# Editing an antibody Fv against a Clostridium DUF7669 domain-containing protein

Target, the DUF7669 domain-containing protein (residues unprefixed): MSKEYNCRIEVREAAIAVITEKGENSFTPTEIIDYLRNKGTIYSESTIRTHIISRCCKNAPANHGSRYEDFERTDTGSYKVLGI

Starting Fv (heavy chain H:, light chain L:, each numbered sequentially): VH: EVHLVESGGALVKPGGSLKLSCAASGFDFSKKVMSWVRQTPDKRLEWVATIMYSGDSSYYPDSVKGQFTISRDNAKNTLYLQMSSLKSEDTAMYYCSISEDLAMAYWGQGTSVTVSS VL: DVLMTQTPLSLPVSLGDQASISCKSSQSVLYLLGLTLLEWYLQKPGQSPKLLVYKVSNRFSGVPDRFSGSGSGTDFTLKISRVEAEDLGTYYCFQANFGTKAFGGGTKLEIK

Backbone model:
Amino acid sequence: MSKEYNCRIEVREAAIAVITEKGENSFTPTEIIDYLRNKGTIYSESTIRTHIISRCCKNAPANHGSRYEDFERTDTGSYKVLGI
Amino acid sequence: EVHLVESGGALVKPGGSLKLSCAASGFDFSKKVMSWVRQTPDKRLEWVATIMYSGDSSYYPDSVKGQFTISRDNAKNTLYLQMSSLKSEDTAMYYCSISEDLAMAYWGQGTSVTVSS
Amino acid sequence: DVLMTQTPLSLPVSLGDQASISCKSSQSVLYLLGLTLLEWYLQKPGQSPKLLVYKVSNRFSGVPDRFSGSGSGTDFTLKISRVEAEDLGTYYCFQANFGTKAFGGGTKLEIK
Repeated sequence: MSKEYNCRIEVREAAIAVITEKGENSFTPTEIIDYLRNKGTIYSESTIRTHIISRCCKNAPANHGSRYEDFERTDTGSYKVLGI
Repeated sequence: EVHLVESGGALVKPGGSLKLSCAASGFDFSKKVMSWVRQTPDKRLEWVATIMYSGDSSYYPDSVKGQFTISRDNAKNTLYLQMSSLKSEDTAMYYCSISEDLAMAYWGQGTSVTVSS
Repeated sequence: DVLMTQTPLSLPVSLGDQASISCKSSQSVLYLLGLTLLEWYLQKPGQSPKLLVYKVSNRFSGVPDRFSGSGSGTDFTLKISRVEAEDLGTYYCFQANFGTKAFGGGTKLEIK
């Protein structure tokens, strides 16, 4: 598995955990970063944000690289998990 | 060896305020998501607040949003619930709990809040 | 909002009986990829609730194997294969999927 694919997995698992504790399918990058830092992630805040905002976001502007459809942006700075 | 002790429950008048505490020991407090759950006199259980690791994110059901504030002090291993504008419907036993595997795995003994004129 | 309905409200048994408790959700609790956050708690008289089962069927540490959870979609069941005296109390289901966190109303397991 590539380093970027493993970050995708951690981010998706963190988003599911956050929305579960929240009781609402809505999260921010800051919430995911807090969760993953607590879990001892090797990924930087910048890498995590880029995965949420761009690489894993269905409705992100398509600029470069692979795109996954794990999340959708719902408002400025807010995202939801897709396929649930 | 997980130990949670709630305190601060009291008899209060409608419109009053209370701050509940939950003292934690036997685990790494800063590594746990914490919640408050209340049990009303009819024995129904209701989730009322959750707070994430750093304390920067907290979540509430609509029934208590704007009325209750959950907070934590990771240096003191203590969880708090600030309650304001209390109503008779807020009469309950209040429990703190620890999430593990997204479940409320450990609960304290509870502290009793009675809102009565 | 998701409404969790437990039946029966009271379940009188003799020791050694099998007991079965139902929990129905007003909306499907099943999540894509099979993640279903449906839990069972036992509150013995004078005690706080204790986790028995999480993710539908996983027994929490120290929970005897006479407890088993099952179900999918909207219908979930907790079974006790042979009721013992320490099993008496009130059982609550709880769901944490998608949009609300909600307890069922409880089922009191008591001696006939």

All structures and binding outcomes here are computed predictions, and none was checked by experiment.

## Round 1: L:Y31K

L:Y31, in CDR-L1, lay against target residues I16 and I84. Scored against the target, the lysine variant showed a predicted gain in affinity over the starting design and became the reference.

The lysine found no lasting partner. L:F98 picked up N25, while H:L102 lost A17 and L:L32 lost G83. These contacts did not explain the gain, but the tyrosine's packing was apparently dispensable.

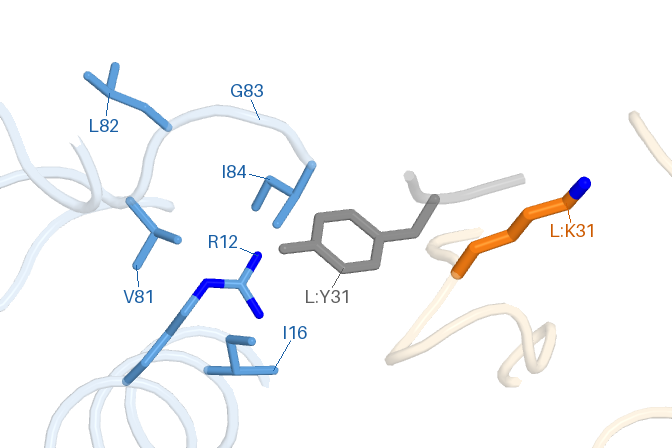
L:Y31K near I16 and I84, with the old side chain gray, the new one orange and target residues blue. Here and below, any dashes link polar atoms that lie close in one sampled model; the text follows the consensus of the predictions, so the two can differ.

## Round 2: L:F98W

In CDR-L3, L:F98 rested on I19, E24, N25 and I84. Predicted affinity after the change to tryptophan stood about level with that of the reference, so phenylalanine stayed.

The larger ring held on to I19 and I84 but left E24 and N25, and H:L102 regained A17. Extra aromatic surface seemed to buy nothing here.

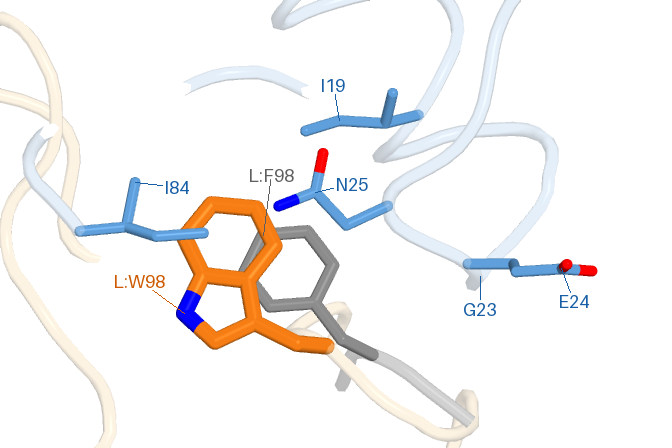
L:F98W beside I19, E24, N25 and I84.

## Round 3: H:L102F/L:L33D/L:A96K

H:L102 in CDR-H3 packed against T20 and E21, L:L33 in CDR-L1 met I16, and L:A96 in CDR-L3 only grazed T20. In silico, the combination raised affinity, and all three edits entered the reference.

H:F102 now lay on A17 and T20. L:D33 formed a salt bridge with R12, L:K96 formed one with E21, and L:F98 gained a backbone hydrogen bond to E24. Matching the target's charges while covering its helix with a broad ring plausibly helped, though the credit could not be divided among the edits.

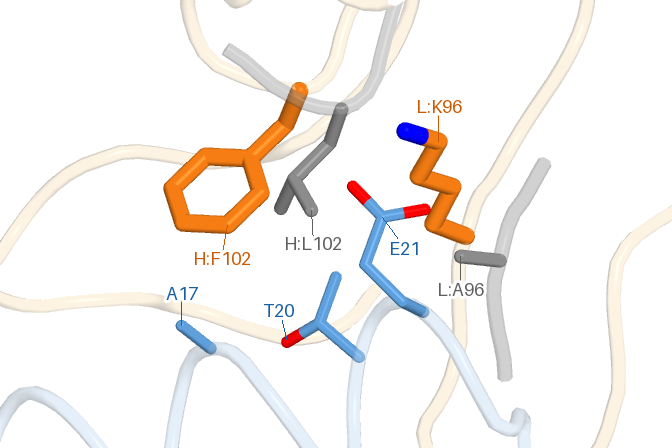
H:L102F and L:A96K around A17, T20 and E21.

## Round 4: H:S54M

H:S54, in CDR-H2, hydrogen-bonded to D34 through both its backbone and its hydroxyl. The methionine variant came out with a large loss in predicted affinity and was dropped.

Methionine kept the backbone bond and leaned on D34 and R37, but it had no hydroxyl to offer the carboxylate. The bond between L:F98 and E24 also disappeared. Most likely, nonpolar bulk against charged residues was a poor exchange for a short, well-placed hydrogen bond.

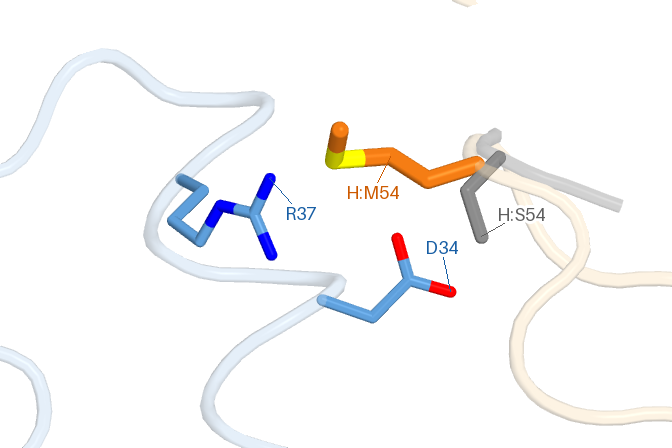
H:S54M next to D34 and R37.

## Round 5: L:L37I

L:L37, in CDR-L1, made only glancing contact with T20. With isoleucine there, computed affinity stood roughly where it had, and the reference was unchanged.

The branched side chain sat more fully on T20, to no evident benefit. The L:F98 bond to E24 vanished again, this time without a net penalty, which suggested that it had not been the main cost in round 4.

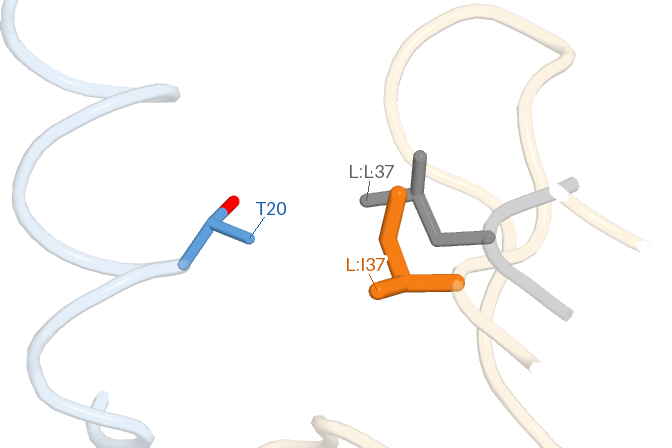
L:L37I alongside T20.

## Round 6: H:S30A

H:S30, in CDR-H1, hydrogen-bonded to N38 through its backbone. In the model, alanine left affinity essentially unaltered, and the edit was not carried forward.

The bond to N38 survived, although the one from L:F98 to E24 again lapsed. Unlike H:S54, this serine worked through its main chain, which probably made its hydroxyl expendable.

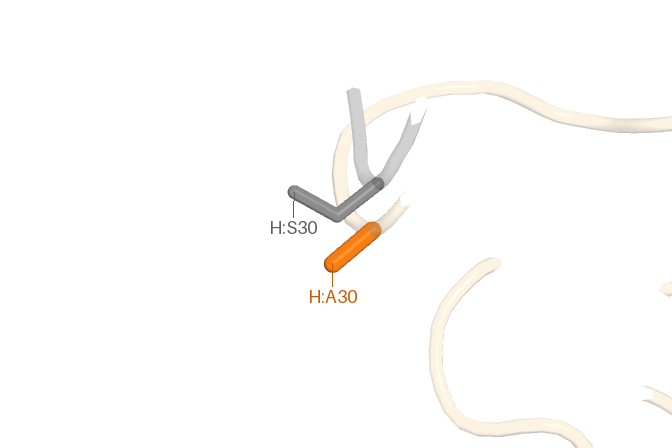
H:S30A, with no target residue close enough to be drawn.

## Round 7: H:V33D/H:S57K/L:L37N

H:V33 in CDR-H1 packed against E21, while H:S57 in CDR-H2 brushed E31 and L:L37 brushed T20. Against the target, this variant registered a large predicted loss in affinity and was discarded.

It could not be placed on the target with any confidence, so there were no new contacts to read. An aspartate next to E21 might have repelled it, but the other two edits could also have been responsible.

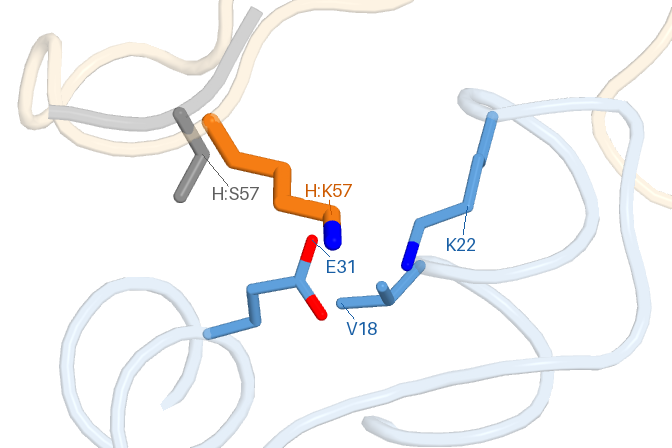
H:S57K near V18, K22 and E31, with the variant overlaid on the earlier design's pose.

## Round 8: L:F98Q

L:F98 still covered I19, E24, N25 and I84, with its backbone bonded to that of E24. Predicted affinity after the change to glutamine stood far above that of the reference, and this variant took its place.

L:Q98 gave up the packing and made a backbone-to-backbone hydrogen bond with G23. L:K96 gained a bond to the T20 backbone, H:S99 bonded to E21, and H:Y53 reached D34. Meanwhile L:D33 lost its salt bridge to R12, L:L32 left I16, and H:Y59 stopped packing on E31. My reading was that removing the hydrophobic side chain let CDR-L3 settle against the end of the helix, where exposed backbone carbonyls typically accept hydrogen bonds.

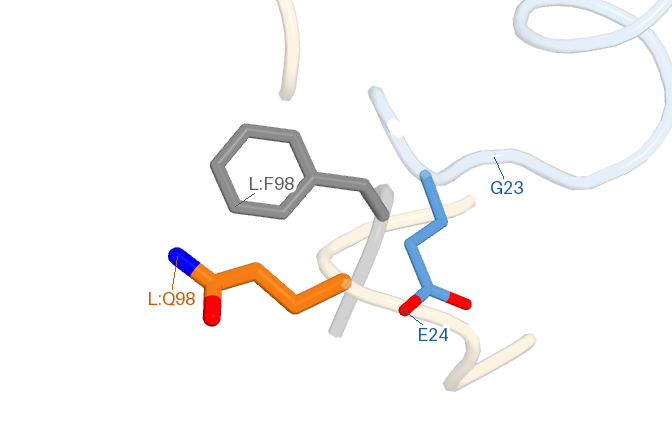
L:F98Q beside G23 and E24, with the old binder overlaid on the new pose.

## Round 9: H:V33K/H:Y53Q/L:D33F

H:V33 sat on E21, H:Y53 in CDR-H2 spanned D34, Y35 and N38, and L:D33 now rested against I16 and I84. In silico, replacing all three lowered affinity sharply, and the reference stayed.

No reliable binding geometry emerged. Variants with either charge at H:33 had now lost the pose, hinting that the space beside E21 suited a compact, neutral residue. Neither substitution was tested alone, however, and this variant also lacked the H:Y53 ring.

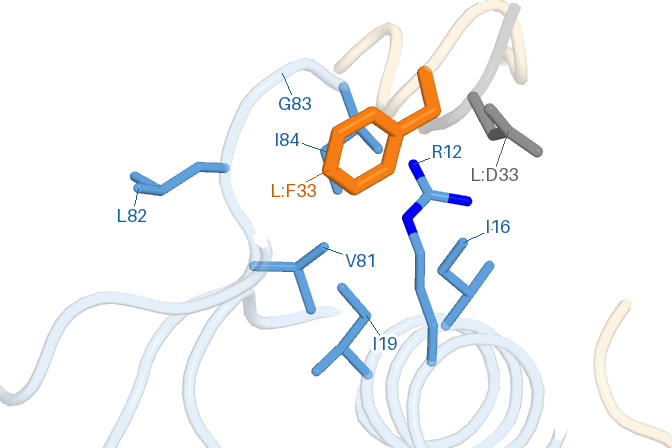
L:D33F near R12, I16, I19 and I84, with the variant overlaid on the earlier design's pose.

## Round 10: L:Q98I

L:Q98 touched the target through its backbone bond to G23. The isoleucine variant was scored as a predicted loss in affinity, so glutamine was retained.

Isoleucine packed on I19, E24 and N25, much as phenylalanine had, and the G23 bond was gone. The R12 salt bridge returned and H:Y59 packed more widely, but H:S99 and H:F102 both let go of E21, and H:Y53 left D34. This partial reversal of round 8 supported the idea that a hydrophobic residue here pulled the interface into a less favorable arrangement.

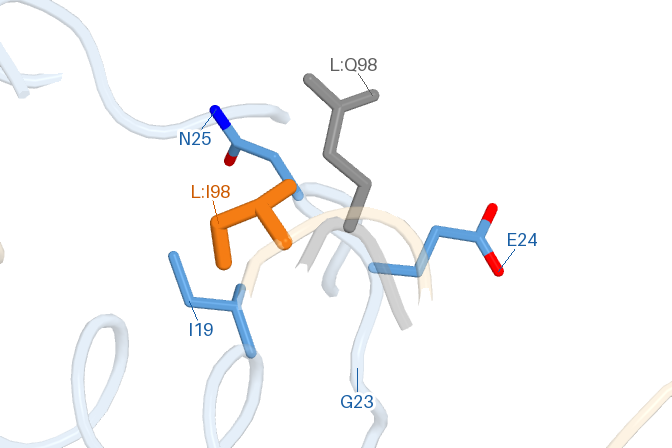
L:Q98I among I19, G23, E24 and N25, with the old binder overlaid on the new pose.

## Round 11: H:S54K/L:D33L/L:G99S

H:S54 held D34 by backbone and hydroxyl, L:D33 lay on I16 and I84, and L:G99 in CDR-L3 bonded to the G23 backbone. Modelled affinity after these edits stood far below that of the reference, and none was kept.

The pose shifted. H:K54 formed a salt bridge with D34 in place of serine's hydrogen bonds, and H:D56 moved close to that same acid. L:L33 packed on E13 and I16, L:S99 kept the G23 bond, and L:Q98 bonded to the backbone of E24 and N25. L:K96, however, lost its hold on T20, E21 and G23. That loss and the crowding of like charges may have outweighed the salt bridge, though no single edit could be blamed.

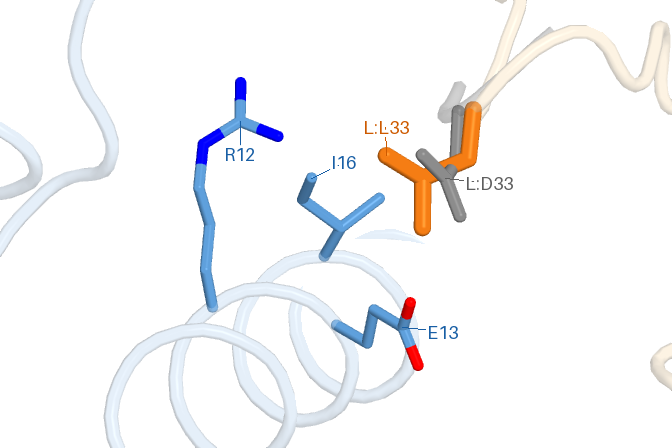
L:D33L near R12, E13 and I16, with the old binder overlaid on the new pose.

## Round 12: H:Y59L

H:Y59, in CDR-H2, packed against K22 and hydrogen-bonded to E31. The calculation had leucine lowering affinity steeply, and tyrosine stayed.

Leucine still met K22 but could not bond to E31. H:S57 took up that glutamate and H:K31 packed on N38, without making up the difference. Tyrosine probably suited the site because its ring could lie along the lysine while its hydroxyl reached the acid.

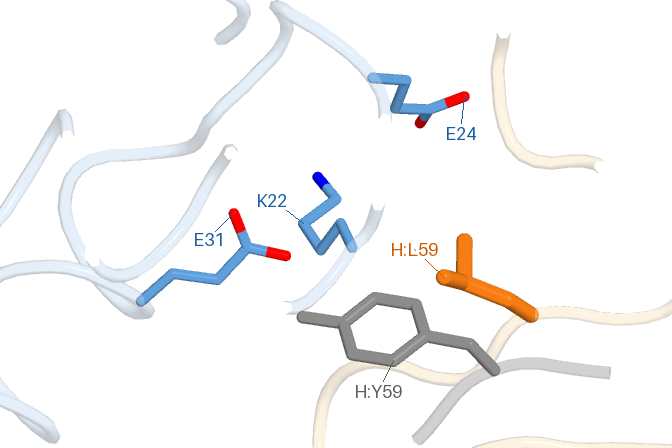
H:Y59L near K22, E24 and E31.

## Round 13: H:Y53N

The ring of H:Y53 lay across D34, Y35 and N38 on a target helix. Assessed against the target, the asparagine variant gave a large predicted loss in affinity and was set aside.

Asparagine still touched Y35 and N38 and made hydrogen bonds to both, while H:K31 gained K39 and H:M52 gained Y35. But H:S54 lost its bonds to D34, H:K31 lost its bond to N38, and H:D56 approached the like-charged D34. The ring seemed to have positioned its neighbors as well as covering the helix.

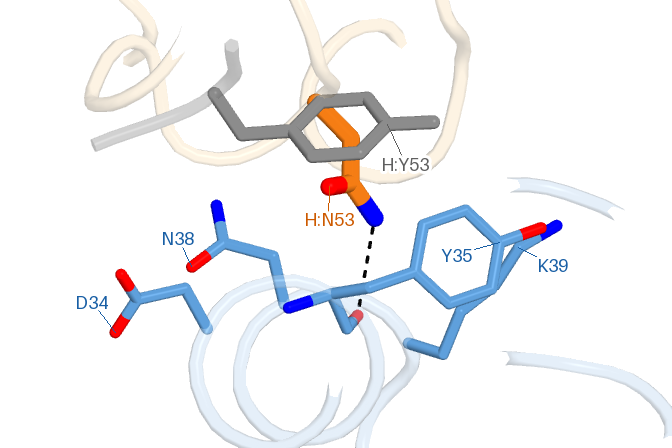
H:Y53N against D34, Y35, N38 and K39.

## Round 14: H:Y59S

This edit put serine in place of H:Y59, the tyrosine bridging K22 and E31. Predicted affinity afterwards stood below that of the reference, which was retained.

Serine made no persistent contact, and H:S57 again stepped in at E31. Its hydroxyl was presumably too close to the backbone to do tyrosine's job. The contacts did not explain why it cost less than leucine, which had at least kept K22.

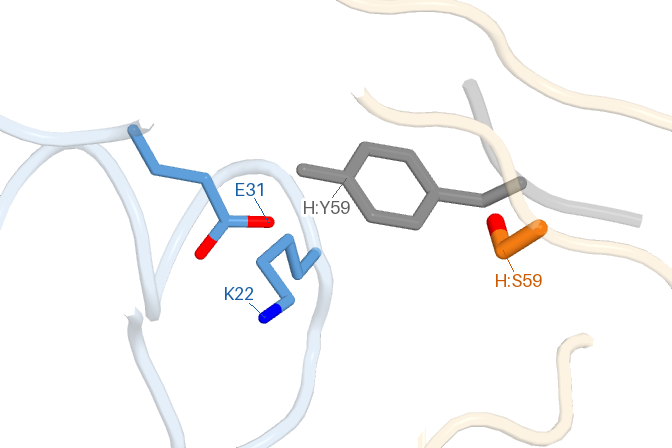
H:Y59S near K22 and E31.

## Round 15: H:Y59F/L:L32M/L:L37D

H:Y59 engaged K22 and E31, while in CDR-L1, L:L32 packed on I19 and L:L37 on T20. In silico, the three edits together lowered affinity, and they were not adopted.

The binder shifted. H:F59 packed on E21, K22 and E31 without the hydrogen bond, L:M32 moved to I16, V81 and L82, and L:D37 scarcely reached T20. CDR-L3 gained contacts at I19, T20 and E24, but H:V33 and H:M52 came off E21, and H:K31 lost its bond to N38. The result fitted a role for the tyrosine hydroxyl without isolating it.

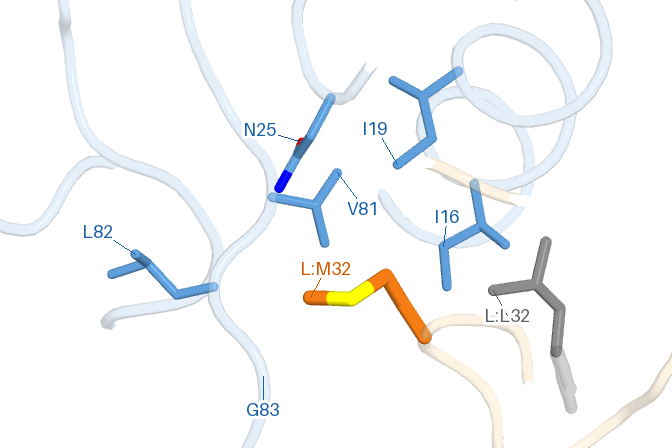
L:L32M near I16, I19, V81 and L82, with the old binder overlaid on the new pose.

## The final design

The best design was the reference from round 8, carrying H:L102F/L:Y31K/L:L33D/L:A96K/L:F98Q. Its interface was modelled with confidence, and its predicted affinity was far above that of the start.

Final sequence: VH: EVHLVESGGALVKPGGSLKLSCAASGFDFSKKVMSWVRQTPDKRLEWVATIMYSGDSSYYPDSVKGQFTISRDNAKNTLYLQMSSLKSEDTAMYYCSISEDFAMAYWGQGTSVTVSS VL: DVLMTQTPLSLPVSLGDQASISCKSSQSVLKLDGLTLLEWYLQKPGQSPKLLVYKVSNRFSGVPDRFSGSGSGTDFTLKISRVEAEDLGTYYCFQKNQGTKAFGGGTKLEIK

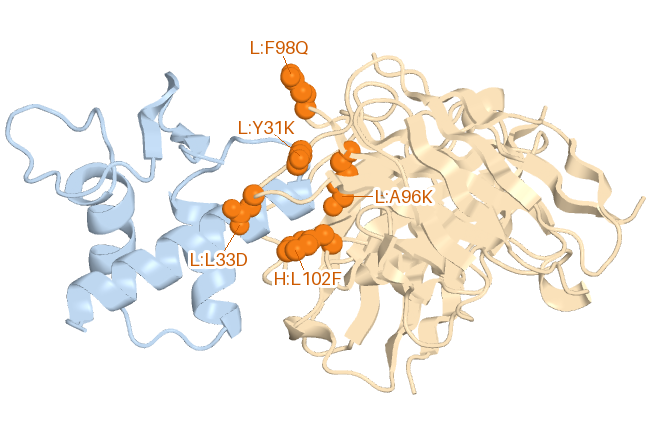
The final complex, with the target pale blue, the binder pale orange and the side chains that differ from the start as orange spheres.

## What this target wants

The predictions favored a binder that surrounded the helix end from T20 to G23. H:V33, H:M52 and H:F102 supplied nonpolar packing around E21, H:S99 hydrogen-bonded to it, and L:K96 bonded to the backbone of T20 and E21. L:Q98 and L:G99 paired with the G23 backbone. At L:98, polar glutamine was preferred to the hydrophobic residues tried.

Along the stretch from E31 to N38, single edits made the clearest case for a tyrosine ring at H:53, a small hydrogen-bonding serine at H:54, and a tyrosine at H:59 long enough to span K22 and E31. H:30 tolerated alanine, L:37 tolerated isoleucine, and L:31 did better as lysine than as tyrosine despite losing contact.

The models argued against long side chains at H:54, against shrinking either CDR-H2 tyrosine and, more tentatively, against a charge at H:33. New packing or a new salt bridge was not favored when the hydrogen bonds at D34 or around the helix end were given up for it.